The target was a bacterial protein of the ribosomal protein L7Ae family.

Target sequence: MSKGKHIPLRTCIGCGEKKPKRELLRIVRTEDNSISYDPKGKASGRGTYICPKKECLELAIKKKAFSYALKCEISRESLERLKEELEKEITRRGEMVV

Starting antibody Fv, with heavy (H:) and light (L:) chains each numbered sequentially: VH: QVQLVQSGAEVKKPGASVKVSCKASGYTFTSYKINWMRQAPGQGLEWMGWINTGSDDTTYADKFQGRVTFTLDTSISTAYMELSRLRSDDTAVYYCARDNRLPRYPFLVKWGQGTLVTVSS VL: DVVMTQSPLSLPVTLGQPASISCRSSQSLVGIYGLDFLHWYLQKPGQSPQLLIYLDDIRAWGVPDRFSGSGSGTDFTLKISRVEAEDVGVYYCMQTVGDKYTFGQGTKLEIK

Here is the predicted structure of the unmutated complex.
């Protein structure tokens, strides 16, 4: 048994830390340029990742990292919807971890 | 939930030392720094320093260098602050506080309840 | 040391009116990614300090949106759009840009 078994890593665009992909929340730009949380990690399209932490979400928004990583303009309305979606999941996971 | 529970109030004479404890629960103790602050009666907050609970590295504010020592007992998830050669103007409430979950973005989130240390002749 | 200077030090406010607290630093608070490492705390009477705002303008979890932060570099402002009774206490700015942290002197907010 090997600790070195391959685990895909991704960078949180909020805090900049690399983590196993399964520990991160995926955000995807779909074919119609809409932006949403991808809970199963299987949606087609360009994706980016954040830690399931309020602070990482807020950092990503403050740094405008979603637009940069997803290579698209994101309206204020779309960003607010994404934020609400992600805050729900962070709250759910935070209660389970704490 | 994250909690920091501090030891009880102390009364000391000038020249003595005091050691305040801060017991952590609800998280991995060695993953976060513990900061120490104090607040004299009617006065503002003053940062005394921090200890890295994973490495024992410390940083002390210049004012307290040479009089304050931070230590740990990781087996009981407890941090200690010891202040020596006490003077009456060391009378204050002493607080511990934990950093947030993002080590490169330090700010204090959870605070202990405070420990009153009174230094009087 | 980075010196943090708050004004005013005493702030009597009528309920429902806005309040504004200034914090100036002796050095730039800009750190990694161009972020301002300036945070705001409230200490209610008889309580430990609680985080209100971190990194200049990000509200901590559970903090009402009537609290907002702004500023950059060396000049920062905390605003309360409509003061409520539970907002009474002492407000502190704090910098963490370096390895040694400092607080402002505090601003005591009272209802008049």

All structures and outcomes described here were computed from models of the interface, and none was measured.

Owing to H:R101E + H:L102Y, the complex was predicted to weaken greatly. In the starting design, which served as the baseline, H:Arg101 of CDR-H3 lay against target Lys53 and formed a salt bridge with target Glu55, while H:Leu102 rested on target Glu55 and Leu59. The candidate could not be placed reliably on the target. Charge reversal near Glu55 and crowding by the tyrosine ring were both plausible causes.

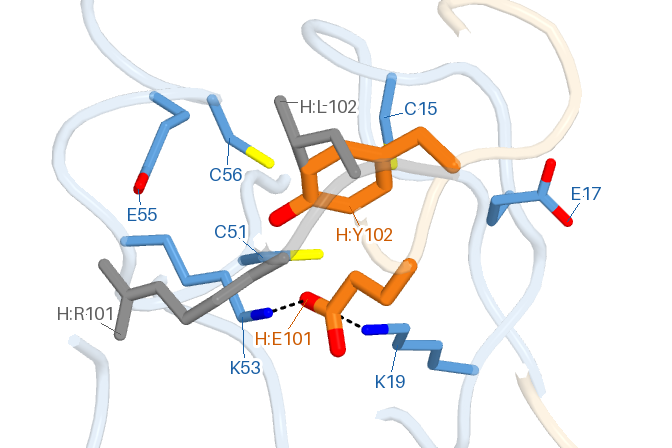
H:R101E + H:L102Y near target Cys15, Lys53, Glu55 and Cys56, with old side chains in gray, new ones in orange and target residues in blue. Dashes in these pictures mark polar contacts in a single prediction; a bond that most other predictions lack is treated as absent in the text.

Upon H:R101Y + L:Y54N, the modelled complex formed far less readily. Tyrosine lacked the charge with which H:Arg101 had paired with target Glu55, and asparagine removed a framework ring that had grazed target Glu55 and Glu58. No dependable binding geometry emerged, and the two effects could not be separated.

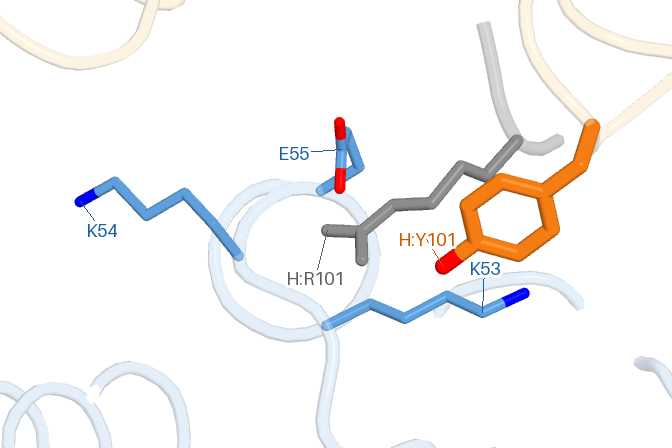
H:R101Y superimposed on the baseline pose, with target Lys53, Lys54 and Glu55.

Predicted binding under H:L102G + L:D57Q was severely impaired. Glycine removed the side chain that had covered target Glu55 and Leu59, while neutral glutamine could not reproduce the salt bridge from L:Asp57 of CDR-L2 to target Lys62. Either loss might explain why the position of the antibody became uncertain.

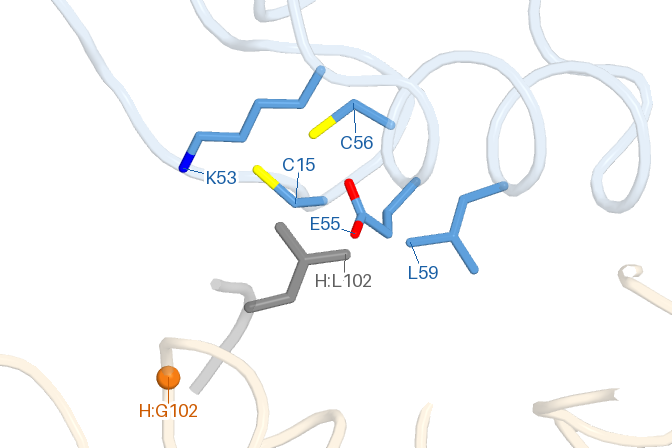
H:L102G superimposed on the baseline pose, with target Cys15, Glu55, Cys56 and Leu59.

Owing to L:L35I + L:D56E, the complex strengthened in the prediction. L:Leu35 of CDR-L1 had leaned on target Lys62, whereas isoleucine also reached target Lys63. L:Asp56 had only brushed Lys62, whereas glutamate formed a salt bridge with it, presumably because the extra methylene brought its carboxylate within range. Neither substitution was tested alone, and both were carried into the new baseline.

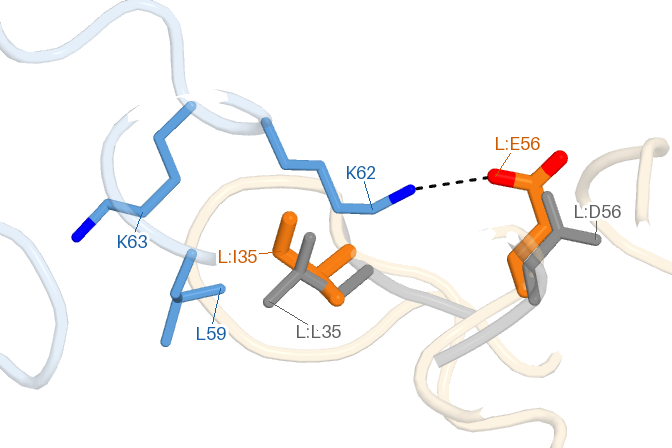
L:L35I + L:D56E beside target Leu59, Lys62 and Lys63.

Upon H:P103E + L:Y33P, the complex was expected to form much less readily. H:Pro103 had made marginal contact with target Glu17, and L:Tyr33 had lain against target Lys63. Without a trustworthy model of the candidate, the cause remained open. The new glutamate may have repelled Glu17, or removing proline from one loop and adding it to another may have distorted their backbones.

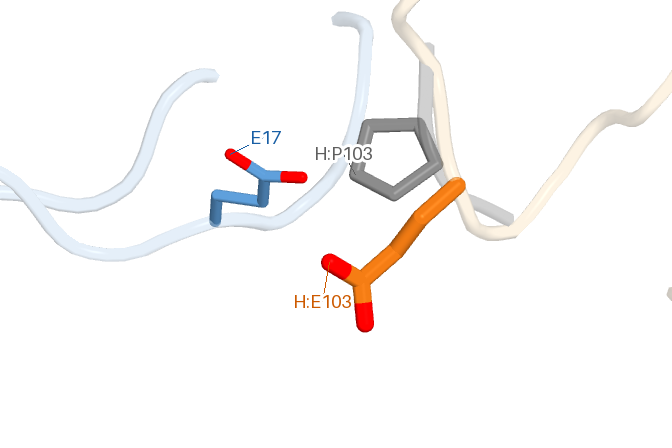
H:P103E beside target Glu17.

Computed binding under L:Y54F was greatly impaired. L:Tyr54 had only skimmed target Glu55 and Glu58, yet removing its hydroxyl group left the antibody without a well-defined placement. Such faint contacts did not explain so large an effect.

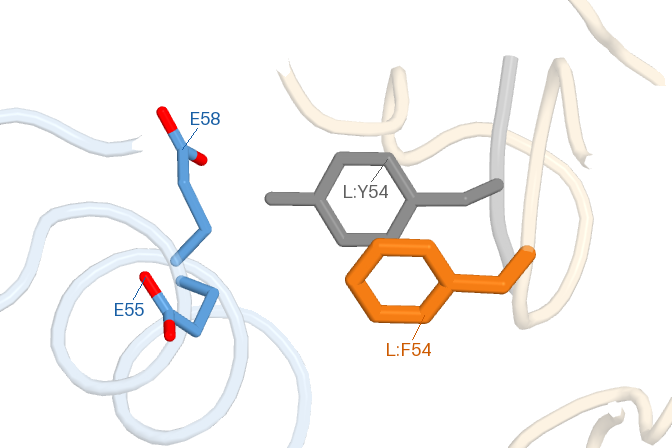
L:Y54F beside target Glu55 and Glu58.

Owing to L:Y33D + L:I58L, the modelled complex grew stronger. Aspartate kept the packing of L:Tyr33 against target Lys63 and added a salt bridge to it, while L:Leu58 sat on target Glu58 and Lys62 as isoleucine had. Elsewhere, H:Val109 gained contact with target Val98, and H:Arg101 came close to the like charge of target Lys53. The new charge pair offered a simple explanation, although its contribution was not isolated. This candidate became the baseline.

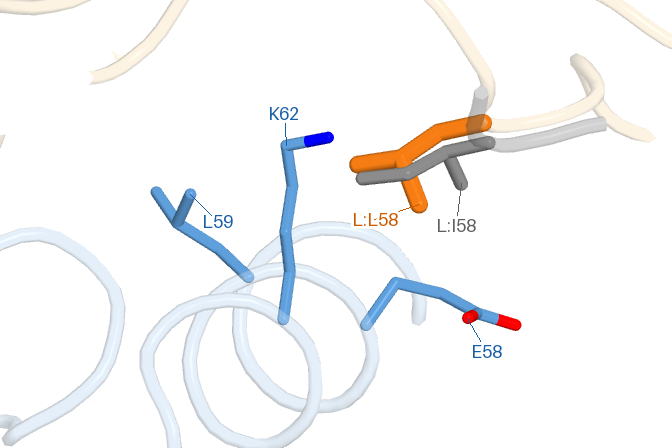
L:I58L with target Glu58, Leu59 and Lys62.

Upon H:R98V + L:I35R, the predicted complex formed far less readily. H:Arg98 had been in slight contact with target Val98, and L:Ile35 had rested against target Lys62 and Lys63. The candidate yielded no reliable arrangement. An arginine facing these lysines would probably be repelled, but the loss of H:Arg98 might also have unsettled the base of CDR-H3.

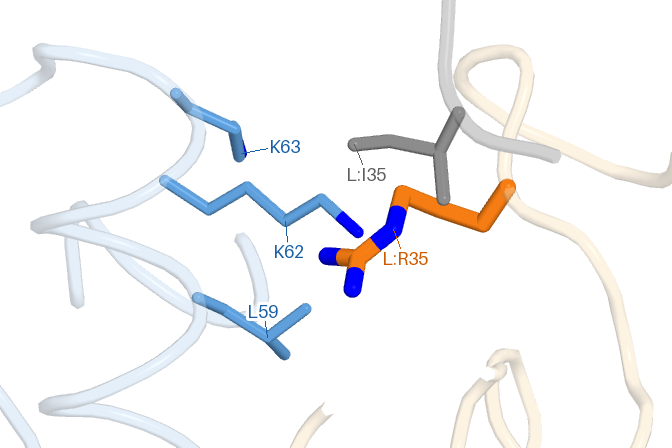
L:I35R with target Leu59, Lys62 and Lys63.

Binding under H:R101E + L:R59Y was predicted to be strongly impaired. In this baseline, H:Arg101 lay against target Lys53 and Val98, formed salt bridges with target Glu55 and Glu95, and hydrogen-bonded to the Glu95 backbone. Glutamate kept only the contact with Lys53, to which it formed a salt bridge. L:Arg59 had had no consistent partner, and tyrosine merely grazed target Lys54. H:Leu102 gained packing against target Cys56 and Leu59, but H:Val109 parted from target Val98 and L:Trp61 from target Val97. The new interactions apparently could not compensate for the loss of the acidic partners and the hold on the target's C-terminal tail.

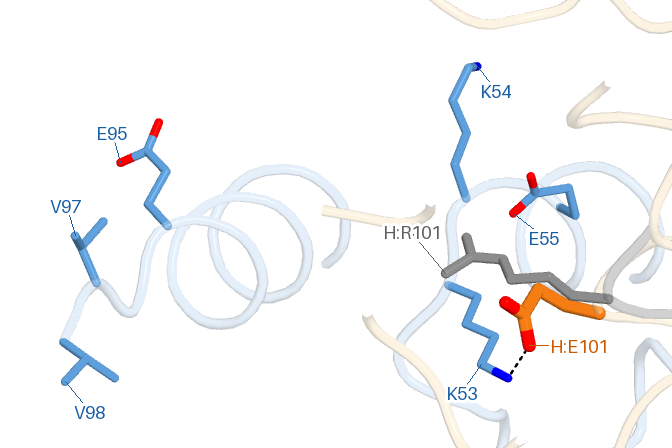
H:R101E among target Lys53, Glu55, Glu95 and Val98.

Owing to H:R104L, the computed complex weakened markedly. H:Arg104 had hydrogen-bonded to the backbone of target Cys15, whereas leucine, whose side chain cannot form such bonds, made no lasting contact. H:Leu102 gained packing against Cys15, but H:Arg101 lost its salt bridges to target Glu55 and Glu95 and its bond to the Glu95 backbone. This suggested that H:Arg104 helped to position the rest of CDR-H3.

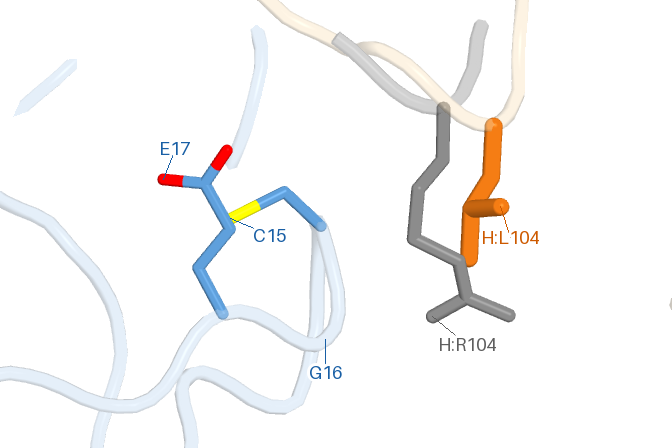
H:R104L beside target Cys15, Gly16 and Glu17.

Upon L:Y54F, now applied to the updated baseline, the modelled complex formed much less readily. Phenylalanine kept a faint contact with target Glu55 but not with Glu58, and H:Arg101 lost its salt bridge to Glu55 and its hydrogen bond to the backbone of target Glu95. The tyrosine hydroxyl may therefore have acted indirectly, by supporting the geometry of neighbouring residues.

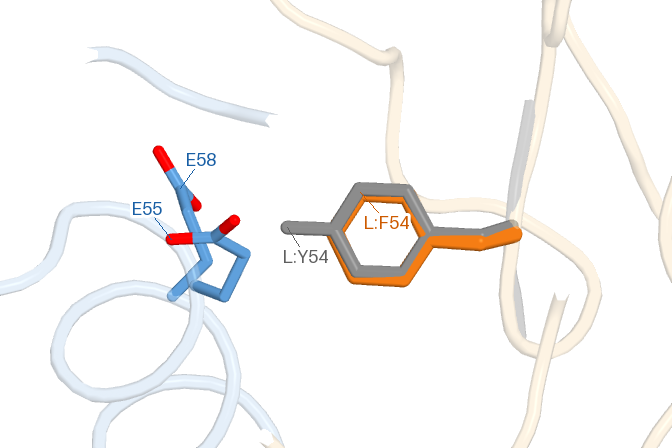
L:Y54F with target Glu55 and Glu58.

Predicted binding under H:V109W was improved. Valine had reached only target Val98, whereas tryptophan covered both Val97 and Val98. In addition, H:Val2 came to rest on Val98, and H:Arg101 gained a hydrogen bond to that residue's backbone while losing its close approach to the charge of target Lys53. The broad indole ring probably gave the hydrophobic end of the tail a surface on which to settle. The substitution was retained in the baseline.

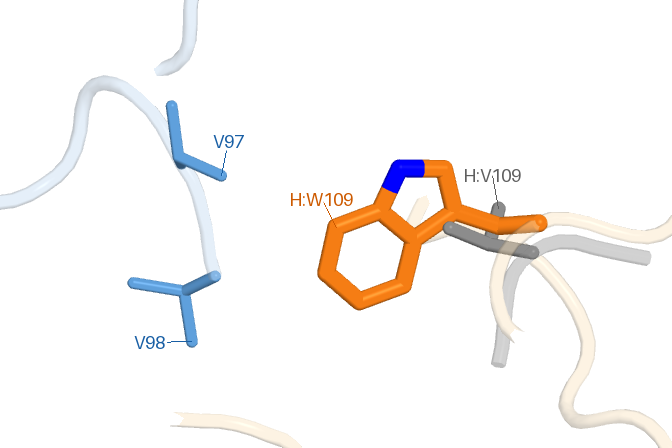
H:V109W beside target Val97 and Val98.

Owing to L:I35V + L:Y54T, the complex was predicted to weaken sharply. Valine, one carbon smaller than isoleucine, only brushed target Lys62 and Lys63. L:Tyr54 had by now settled against target Glu55, and threonine made no stable contact in its place. H:Val2 and H:Arg101 also lost their hold on target Val98. Both smaller side chains seemed to underfill their sites, although their shares of the effect were unknown.

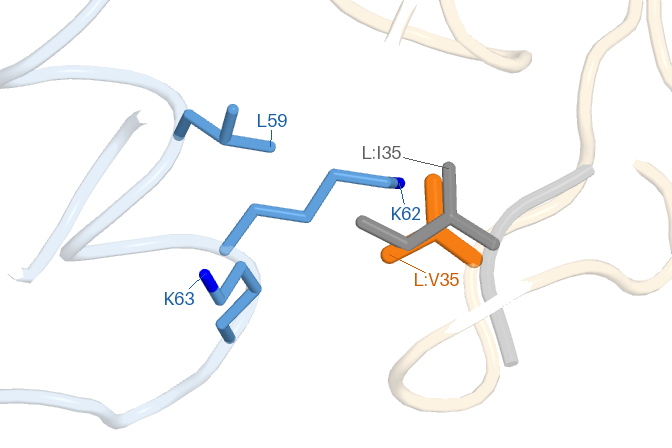
L:I35V with target Leu59, Lys62 and Lys63.

Upon H:W109Y + L:Y54R, the complex was computed to form far less readily. Tyrosine did not maintain the contacts of H:Trp109 with target Val97 and Val98, while L:Arg54 exchanged packing against target Glu55 for a salt bridge with target Glu58. H:Val2 left Val98, and H:Arg101 lost its bonds to target Glu95 and again approached the charge of target Lys53. The added salt bridge appeared insufficient to offset these losses.

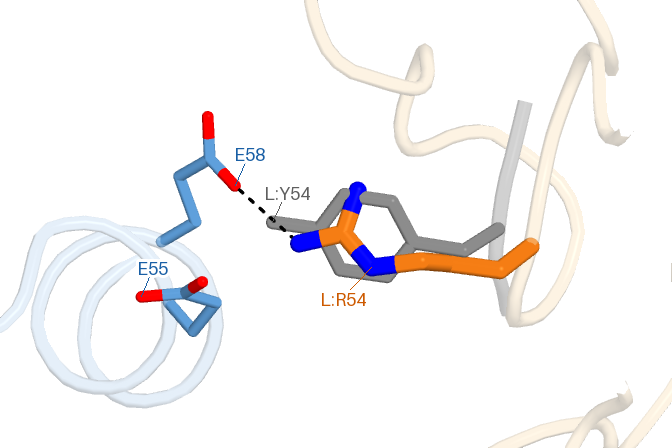
L:Y54R beside target Glu55 and Glu58.

Modelled binding under L:L58Y was heavily impaired. Tyrosine preserved the packing of leucine against target Glu58 and Lys62 and added a hydrogen bond to the Glu58 backbone. L:Tyr54 gained hydrogen bonds to target Lys54 and Glu58, as did the backbone of L:Arg59 to Lys54, and only the contact of H:Val2 with target Val98 disappeared. These changes did not account for the outcome, which showed that added hydrogen bonds need not improve a prediction.

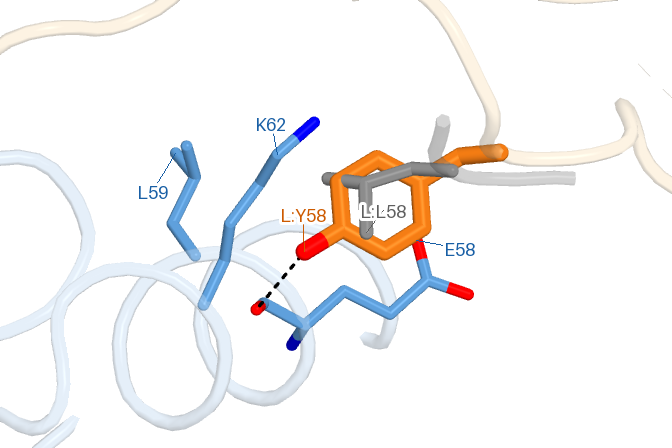
L:L58Y with target Glu58, Leu59 and Lys62.

Owing to L:L55E + L:E56D, the predicted complex weakened greatly. The backbone of L:Leu55 had hydrogen-bonded to target Lys62, with which L:Glu56 had formed a salt bridge. The candidate had no credible bound orientation. Returning to aspartate probably shortened the reach towards Lys62, and a further carboxylate in an already acidic loop may have disturbed its shape.

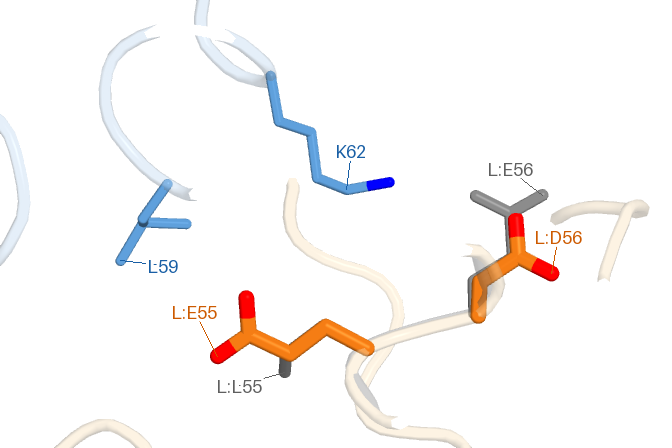
L:L55E + L:E56D superimposed on the baseline pose, with target Leu59 and Lys62.

The best design of the series carried H:V109W + L:Y33D + L:L35I + L:D56E + L:I58L. It ranked far above the starting design, and its interface was predicted with confidence.

Final sequence: VH: QVQLVQSGAEVKKPGASVKVSCKASGYTFTSYKINWMRQAPGQGLEWMGWINTGSDDTTYADKFQGRVTFTLDTSISTAYMELSRLRSDDTAVYYCARDNRLPRYPFLWKWGQGTLVTVSS VL: DVVMTQSPLSLPVTLGQPASISCRSSQSLVGIDGIDFLHWYLQKPGQSPQLLIYLEDLRAWGVPDRFSGSGSGTDFTLKISRVEAEDVGVYYCMQTVGDKYTFGQGTKLEIK

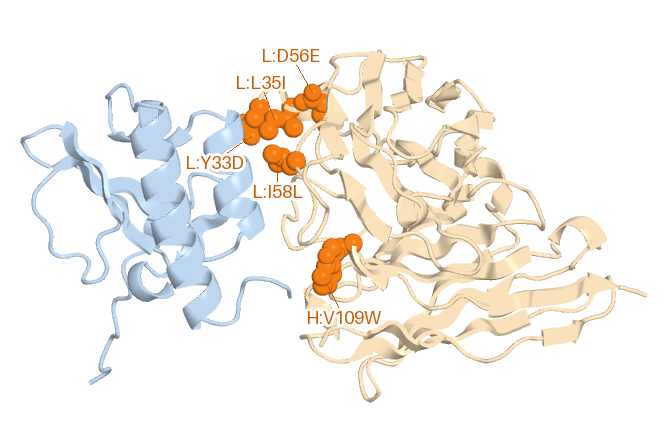
The whole final complex, with the target in pale blue, the binder in pale orange and the side chains that differ from the start as orange spheres.

Overall, the predictions favoured a light chain that met the helical target residues Lys62 and Lys63 with both negative charge and aliphatic packing, as suits side chains with a cationic tip on a hydrocarbon stem. L:Asp33, L:Glu56 and L:Asp57 supplied the salt bridges, L:Ile35 and L:Leu58 the packing, and L:Leu55 a backbone hydrogen bond. In the heavy chain they favoured arginines, with H:Arg101 linking target Glu55 to Glu95 and H:Arg104 engaging the Cys15 backbone. Nearby, H:Leu102 packed against target Glu55 and Cys56, and H:Tyr105 against target Cys15 and Leu59. The target's tail, from Met96 to Val98, was best served by broad hydrophobic surfaces from H:Trp109 and L:Trp61, assisted by H:Val2.

The predictions disfavoured leucine in place of H:Arg104, tyrosine in place of L:Leu58, and even the conservative replacement of framework L:Tyr54 by phenylalanine. Paired substitutions argued more tentatively against replacing H:Arg101 or H:Leu102, shrinking the packing residues, or setting a positive charge opposite the target's lysines. New polar contacts were not sufficient in themselves, and every candidate that lost contacts with the target's tail ranked far below its baseline.